The target is a BrnT family toxin from Acidithiobacillus, and the sequence used may be a single domain of it. The site considered here takes in several beta strands, their adjoining loops and parts of the nearby helices.

Target sequence: MIIRRIRWDEQKHQSSLEKHGLDFRDADWVLESHYRLDVPVVRNDEMRLQSFAYVFEVLAVLSLAHAERGEESCIISFRKASAEEREMYHEWLENDFTD

The binder was an antibody Fv, starting from: VH: EVQLVESGGGLVQPGGSLRLSCAASGFDFDIKDMNWVRQAPGKGLEWVGEIFNEASSHTTHYAESVKGRFTISRDDSKNSLYLQMNSLKTEDTAVYYCAREEIVLHRATMIPAGFDPWGQGTTVTVSS VL: DIVMTQTPLSLSVTPGQPASISCKSSQSLLYRYGLTFLNWVLQKPGQSPQRLIYEVSNRFSGVPDRFSGSGSGTDFTLKISRVEAEDVGVYYCMQVRSLTTFGQGTKLEIK

In silico complex, binder last:
């Protein structure tokens, strides 16, 4: 059993919470979803994940940006998915998702 | 409709300062990385710098030719991108474009794919 | 900084004939997972630049099939199989592997 550790910068957490109304402490809504889509984001030799899932608690597709460092997940941003991201997620569910 | 509109260009003396603005509409500005690119009269495109989105803490990078003199900032609540230009030189004379970084999904990875859209540009002339 | 060098800097082509533009980078643009961060941009006369090709060979929506990109590592080529009048403008290669830099541009004119 792998125990996931979640970390974040507290100033960024407060800023994100004020802006988007989603608490980084609830990141497991996305990270533990069976219907989670992970998309690597790559630039300037940095790799992060943008993870998407429909979350019943907020009735929306959520977008979670995080960096994976060993057994830790560093949460960078947590918000509702954009219209373009929702379309991508739904296409993935319909065409590529395997249980 | 996705749109970028630059403003604030004008005539300024060497050593002066000028602040450019870029108004964004039609997309979720706060999740996009933004860029400034300039084009001197009759010359090619020259990247000036970038500013990352909120998730990347608005981190900035600059071309060596402007580092220390130019500052890129953004106000996500106003959908606005800015370029503060200090200690201006005649070689800074150019049309200045703001441009949105385009990210595409390619083989299950989001990759940088250049810029789209570009604004129409605003002209800065640095002359005595 | 990664320097991008285009050849030729100017190209005059009879309509219907092919055109080829070379772009060389001072460092490899290859990234992990087989990705190469080389794009092509077109600036038509009097217009702002516009996207053309990403990741070496992928045309954006609305870009005609006559445009094709190829290459790897440090050597890249843009080809137009049959040049049309609407293709006039300045073509730039553009790397996004480390910061962003452009080639000098290749001006395409119709003979």
């Amino acid at each position: 059993m792998i125990i996931r550790r979640i970390r974040w910068d507290e100033q960024k957490h407060q800023s994100s919470l004020e802006k988007h109304g989603l608490d980084f402490r609830d990141a497991d809504w996305v990270l533990e979803s069976h219907y989670r889509l992970d998309v690597p984001v790559v630039r300037n030799d940095e790799m992060r994940l943008q993870s998407f899932a429909y979350v019943f608690e907020v009735l929306a597709v959520l977008s979670l940006a995080h960096a994976e460092r060993g057994e830790e997940s560093c949460i960078i941003s947590f918000r509702k998915a954009s219209a373009e991201e929702r379309e991508m997620y739904h296409e993935w569910l319909e065409n590529d998702f395997t249980d | 409709e996705v749109q970028l509109v630059e403003s604030g260009g004008g005539l300024v003396q060497p050593g002066g300062s000028l602040r450019l603005s870029c108004a964004a509409s039609g997309f979720d500005f706060d999740i996009k990385d933004m860029n400034w690119v300039r084009q001197a009269p009759g010359k090619g495109l020259e990247w000036v710098g970038e500013i990352f989105n909120e998730a990347s803490s608005h981190t900035t990078h600059y071309a060596e030719s402007v580092k220390g003199r130019f500052t890129i900032s953004r106000d996500d609540s106003k959908n606005s991108l800015y370029l503060q230009m200090n200690s201006l030189k005649t070689e800074d004379t150019a049309v200045y474009y703001c441009a949105r970084e385009e990210i595409v999904l390619h083989r299950a990875t989001m990759i940088p794919a250049g810029f789209d859209p570009w604004g129409q540009g605003t002209t800065v002339t640095v002359s005595s | 900084d990664i320097v991008m060098t285009q050849t030729p800097l100017s190209l005059s082509v009879t309509p219907g004939q092919p055109a080829s533009i070379s772009c060389k980078s001072s460092q490899s643009l290859l990234y992990r997972y087989g990705l190469t961060f080389l794009n092509w941009v077109l600036q038509k006369p009097g217009q702002s630049p516009q996207r053309l090709i990403y990741e070496v060979s992928n045309r954006f929506s609305g870009v005609p099939d006559r445009f094709s990109g190829s290459g790897s590592g440090t050597d890249f080529t843009l080809k137009i199989s049959r040049v049309e009048a609407e293709d006039v403008g300045v073509y730039y290669c553009m790397q996004v592997r480390s910061l962003t830099t452009f080639g000098q541009g290749t001006k395409l004119e119709i003979k």

All the structures and binding effects below came from computational prediction, and none was measured. Binder residues are marked VH or VL, and unmarked residues belong to the target. Numbering runs sequentially along each chain, with no antibody scheme. Each mutant was built on and compared with the baseline, meaning the best design up to that point.

## Mutant 1: VH F52G + VH A108V

Computationally, the binder carrying VH F52G + VH A108V bound less favorably than the starting design. The swaps removed an aromatic ring from CDR-H2 and added a branched side chain to CDR-H3. Neither design could be placed reliably on the target, so there were no trustworthy contacts to explain the drop.

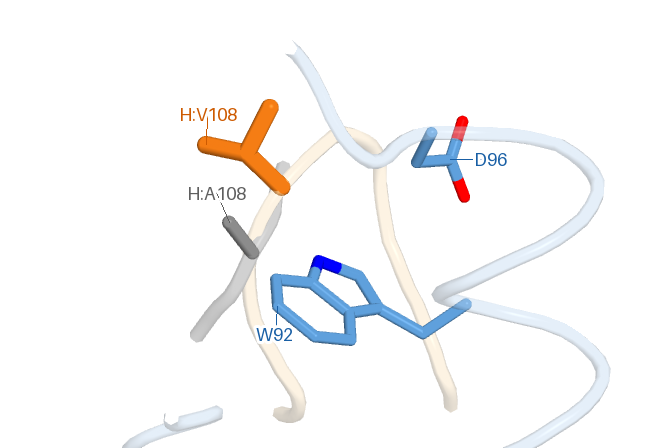
VH A108V near target W92 and D96, with the old binder laid onto the new pose, the old side chain gray, the new one orange and target residues blue. Throughout, dashed lines are the polar contacts of just the one model drawn; the text goes by what most predictions agree on, which may be fewer bonds.

## Mutant 2: VH L105H + VL R32Y

As far as predicted binding went, VH L105H + VL R32Y was detrimental. A CDR-H3 leucine became more polar, and CDR-L1 traded a positive charge for an aromatic ring. The binding geometry remained uncertain, leaving the cause open, and the starting design stayed as the baseline.

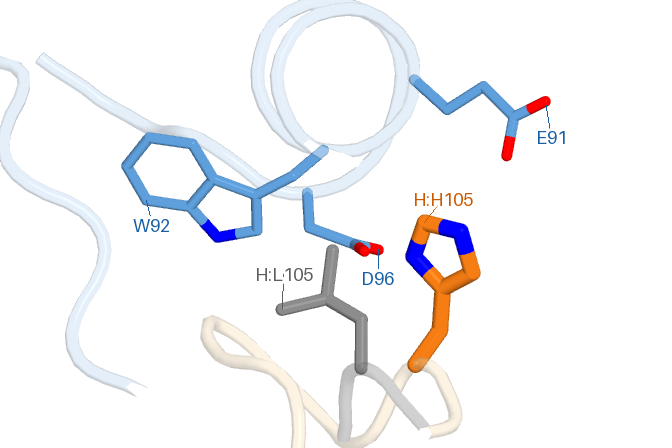
VH L105H near target E91, W92 and D96, with the old binder superimposed on the new pose.

## Mutant 3: VH S56D

Following VH S56D, the modelled complex was far more stable. Where the serine version had no dependable placement, the new aspartate in CDR-H2 formed salt bridges with R43 and R48.

These arginines sit on strands flanking a short target loop. A carboxylate complements both their charge and their hydrogen-bond donors, which probably helped settle the antibody into one orientation. As the only swap, VH S56D earned the credit, and this mutant became the baseline.

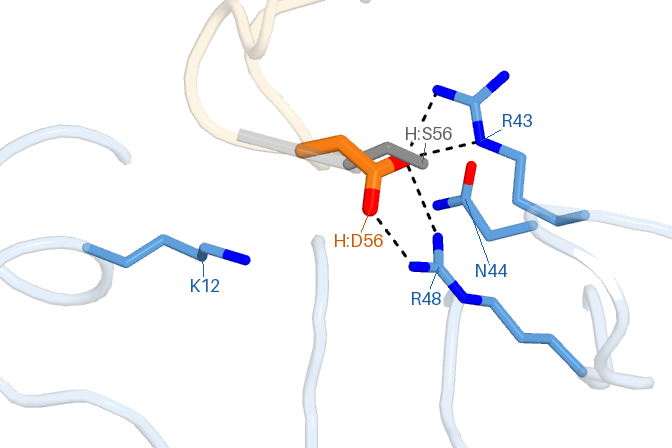
VH S56D with target K12, R43, N44 and R48.

## Mutant 4: VH I31W + VL F37W

For VH I31W + VL F37W, the prediction was that binding worsened sharply. In CDR-H1, VH I31 had rested against R79, and the tryptophan reached H20 as well. In CDR-L1, VL position 37 lay against V42 with either ring.

Elsewhere, VH D30 lost its packing against K19, and VH M110 lost its backbone hydrogen bond with V42. The bulky indoles may have pushed neighboring loops out of position. Neither swap was kept.

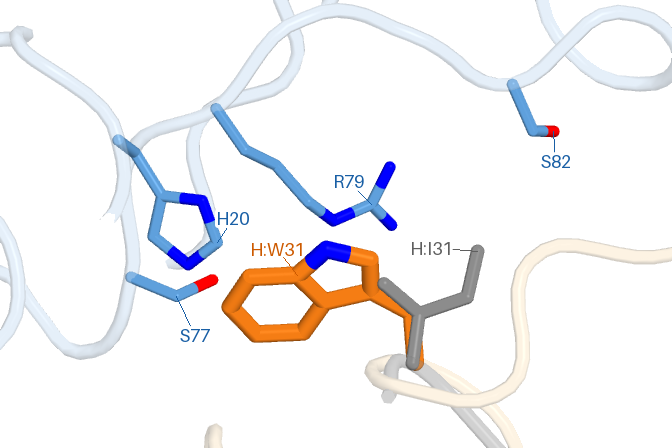
VH I31W with target H20, S77, R79 and S82.

## Mutant 5: VH S57T + VH M110H

The binder carrying VH S57T + VH M110H was computed to bind less favorably than the baseline. VH position 57 in CDR-H2 only grazed K12, before and after. VH M110 in CDR-H3 had nestled against V39, V41, target F52 and M88, while its backbone hydrogen-bonded to those of P40 and V42.

Histidine kept the backbone bonds and valine contacts but no longer reached target F52 or M88, and VH F52 came away from N44. A polar ring plausibly suited this greasy patch poorly, though the threonine could have contributed. The pair was dropped.

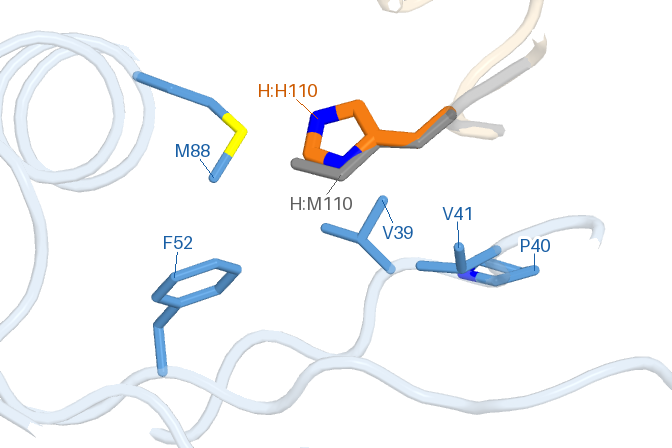
VH M110H with target V39, P40, V41, F52 and M88.

## Mutant 6: VH F52G + VH A108H

In terms of predicted binding, VH F52G + VH A108H was neutral. VH F52 had leaned on N44, whereas glycine just brushed R43. VH position 108 stayed at the fringe of V39 and P40.

VH T109 gained packing against M47 and VL Y31 against D45, while VH L105 lost M88. These shifts may have cancelled out, and the phenyl ring appeared dispensable in this combination. The baseline was unchanged.

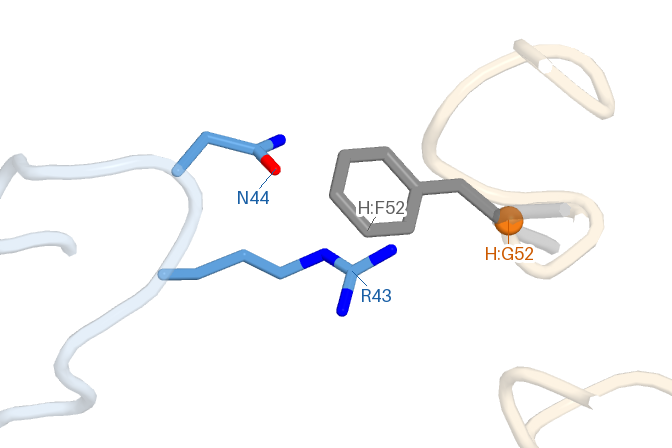
VH F52G with target R43 and N44.

## Mutant 7: VH A108G + VH M110L

After VH A108G + VH M110L, the modelled complex was about equally stable. Glycine, like alanine, made only glancing contact with V39 and P40. Leucine preserved the packing against V39 and V41 and the backbone bonds to P40 and V42, but gave up target F52 and M88.

Histidine had lost those same contacts in mutant 5, so shorter reach alone was unlikely to explain that result. Hydrophobic character at VH position 110 may have mattered more, although the accompanying swaps differed. Neither change was carried forward.

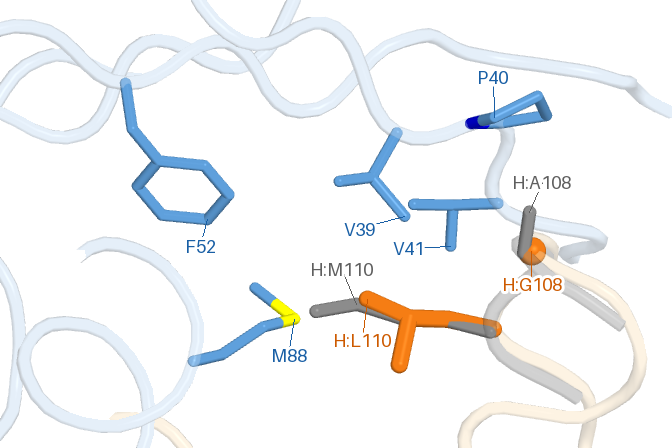
VH M110L and VH A108G with target V39, P40, V41, F52 and M88.

## Mutant 8: VH D56Y + VH P112F

With VH D56Y + VH P112F, predicted binding became much worse. The baseline had VH D56 paired with R43 and R48, and VH P112 of CDR-H3 set against V42. The mutant could no longer be positioned with confidence and was discarded.

Losing the helpful carboxylate was a likely cause, given mutant 3. However, replacing a rigid proline with a large aromatic residue could also have reshaped CDR-H3.

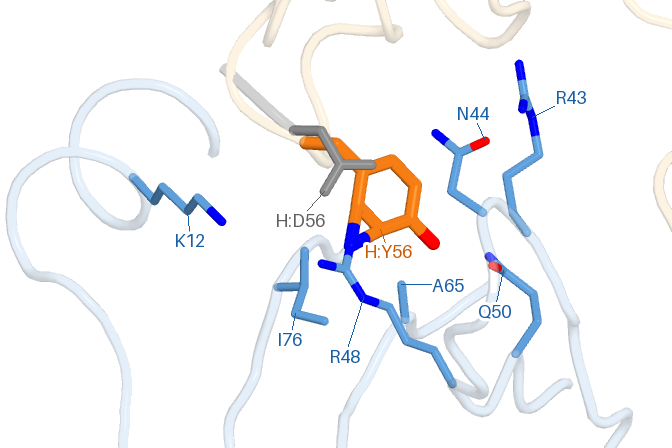
VH D56Y amid target residues including K12, R43, N44 and R48.

## Mutant 9: VH D28L + VL Y31S

Computationally, the binder carrying VH D28L + VL Y31S bound more favorably than the baseline. In CDR-H1, leucine packed against S82, which aspartate had hardly reached. In CDR-L1, the tyrosine had lain on V42, while serine merely skimmed D45.

VL Y33 now packed against V42, and VH F52 lost N44. Shrinking one tyrosine may have let its neighbor fit the valine better, but this comparison could not separate the swaps. Both entered the baseline.

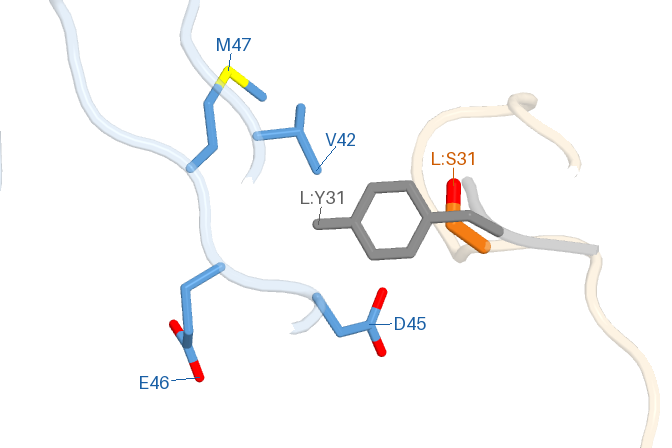
VL Y31S with target V42, D45, E46 and M47.

## Mutant 10: VH F52R + VL R32K

As far as modelled binding went, VH F52R + VL R32K was beneficial. VH R52 packed against R43 as the phenylalanine had, despite bringing like charges together. VL R32 had hydrogen-bonded to the backbone of D45, whereas lysine bonded to D45 through its own backbone and also packed against it.

VH E101 gained a salt bridge to R43 as VH D56 lost its own. VH T109 and VL L35 picked up V42, and VH M110 lost target F52. Nearby binder acids probably offset the repulsion between arginines, and the gain may have come from this wider rearrangement. Both swaps joined the baseline.

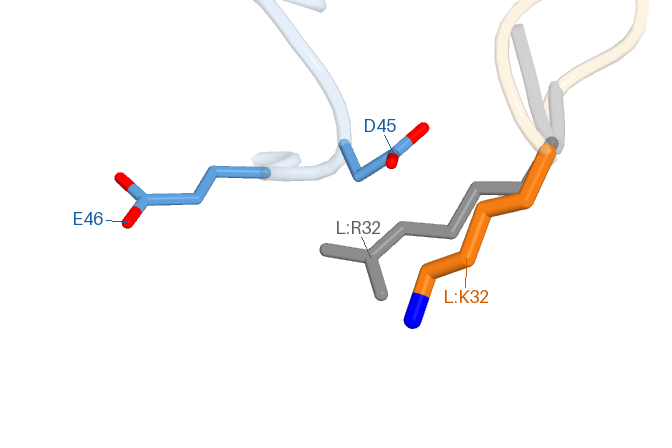
VL R32K with target D45 and E46.

## Mutant 11: VH I31W

Following VH I31W alone, the complex was predicted to be less stable. Tryptophan kept isoleucine's contact with R79 and added S82. Meanwhile VH L28 lost S82, VH E54 lost its hydrogen bond to H20, and VL Y33 lost E46.

This isolated a swap from mutant 4, on a newer baseline. Both times the larger ring reached further while other contacts disappeared, suggesting it was too bulky here. Isoleucine stayed.

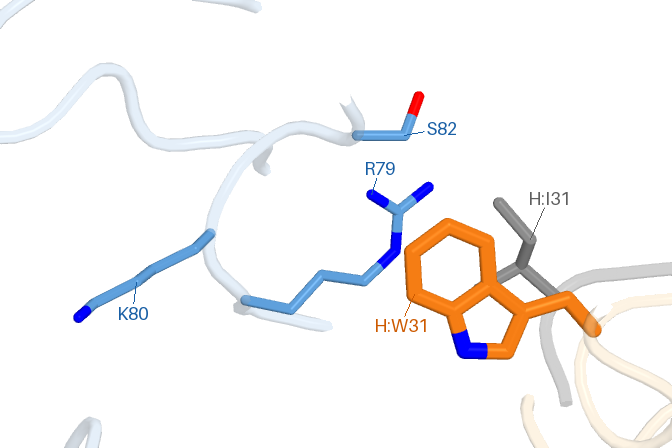
VH I31W with target R79, K80 and S82.

## Mutant 12: VH T109E + VL V96W

For VH T109E + VL V96W, the computed consequence was much weaker binding. VH T109 in CDR-H3 had sat against P40 and V42, but glutamate only brushed V39. VL position 96 in CDR-L3 had no persistent target contact with either side chain.

VH M110 lost its backbone bond to V42 and its packing against M88, and VH E54 lost its bond to H20. A charge probably fitted badly beside proline and valine, though the tryptophan might have disturbed the loops indirectly. Neither swap was retained.

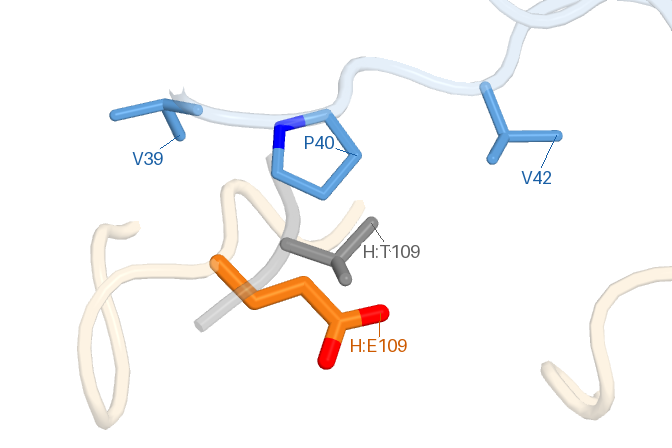
VH T109E with target V39, P40 and V42.

## Mutant 13: VH E101W + VL L35M

In the calculations, the binder carrying VH E101W + VL L35M bound far less favorably than the baseline. Tryptophan in CDR-H3 replaced the salt bridge to R43 with simple packing, while methionine in CDR-L1 kept leucine's contact with V42.

VH T109 slipped off V42, and VH M110 again lost M88 and its backbone bond to V42. Removing an acid may have left the repulsion between VH R52 and R43 less well compensated, or the added bulk may have displaced CDR-H3. The baseline stood.

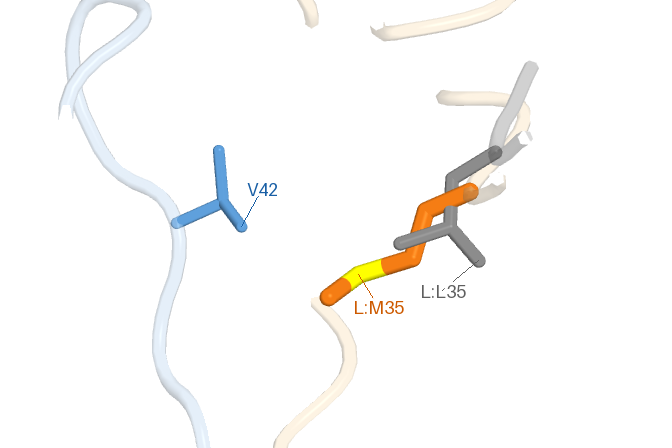
VL L35M with target V42.

## Mutant 14: VH D33G + VH I103Q

For predicted binding, VH D33G + VH I103Q was neutral. Glycine in CDR-H1 gave up a salt bridge to R43 and made no lasting contact in its place. In CDR-H3, isoleucine had lightly touched R43, and glutamine lightly touched V41 and R43. VH M110 also lost M88.

The contacts did not explain why these losses cost so little, though VH E101 may have been a sufficient partner for R43. The swaps were not adopted.

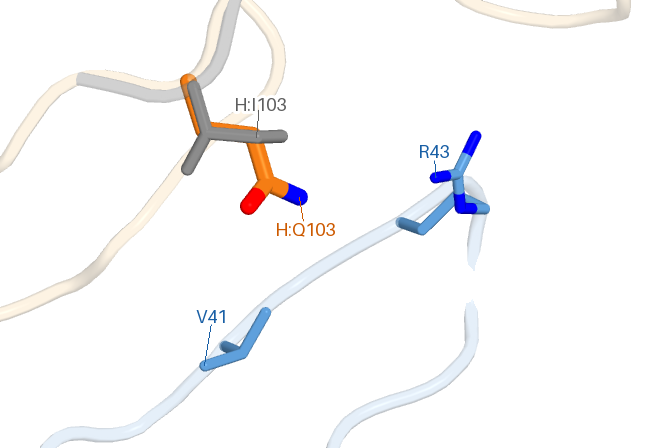
VH I103Q with target V41 and R43.

## Mutant 15: VH L28D

After VH L28D, the modelled complex was about as stable as the baseline. Restoring aspartate replaced the packing against S82 with marginal contact to S82 and A83, while VH K32 gained a possibly compensating salt bridge to E84.

This hinted that VL Y31S had mattered more in mutant 9, although the baseline had changed since then. Leucine was kept.

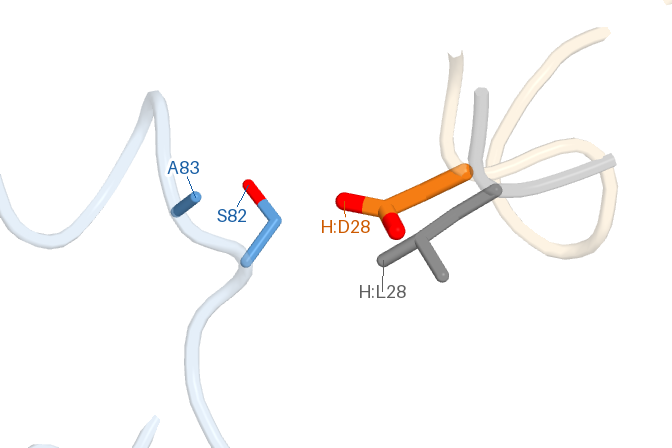
VH L28D with target S82 and A83.

## The overall best design

Mutant 10 was the best of the series, with a confidently modelled interface and far better predicted binding than the start. It carried VH D28L + VH F52R + VH S56D + VL Y31S + VL R32K.

Its sequence: VH: EVQLVESGGGLVQPGGSLRLSCAASGFLFDIKDMNWVRQAPGKGLEWVGEIRNEADSHTTHYAESVKGRFTISRDDSKNSLYLQMNSLKTEDTAVYYCAREEIVLHRATMIPAGFDPWGQGTTVTVSS VL: DIVMTQTPLSLSVTPGQPASISCKSSQSLLSKYGLTFLNWVLQKPGQSPQRLIYEVSNRFSGVPDRFSGSGSGTDFTLKISRVEAEDVGVYYCMQVRSLTTFGQGTKLEIK

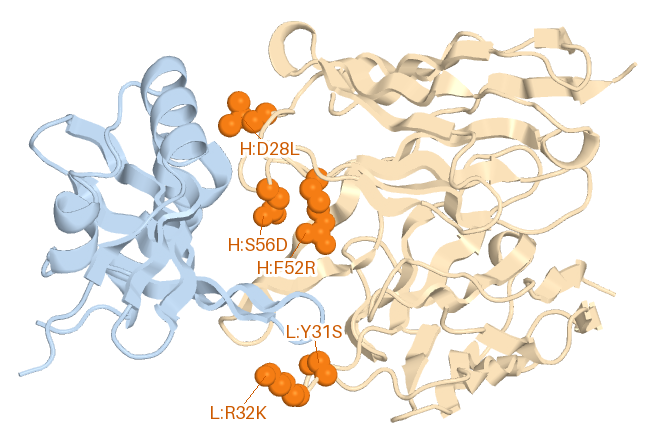
The whole final complex, with the target pale blue, the binder pale orange and side chains that differ from the start shown as orange spheres.

## What this target wants from a binder

The predictions favored acidic side chains facing the target's basic residues. Aspartate at VH position 56 had the clearest support and ended up paired with R48. VH E101 and the apparently more dispensable VH D33 engaged R43, beside which VH R52 was tolerated. VH D30 and VH E54 paired with K19, though neither was varied.

They also favored a close, uncharged fit along the strand from V39 to V42. That meant threonine at VH position 109 and a hydrophobic methionine or leucine at VH position 110, with its backbone bonded to P40 and V42. Every mutant seen to lose that V42 bond fared far worse, whereas losing M88 contact could be tolerated. VL Y33 and VL L35 added packing on V42, and VL K32 and VL R97 met D45.

The modelled results argued against tryptophan at VH position 31, where isoleucine served better. Less certainly, because these swaps came in pairs, they argued against aromatics replacing the acids at VH positions 56 and 101, glutamate at VH position 109 and histidine at VH position 110.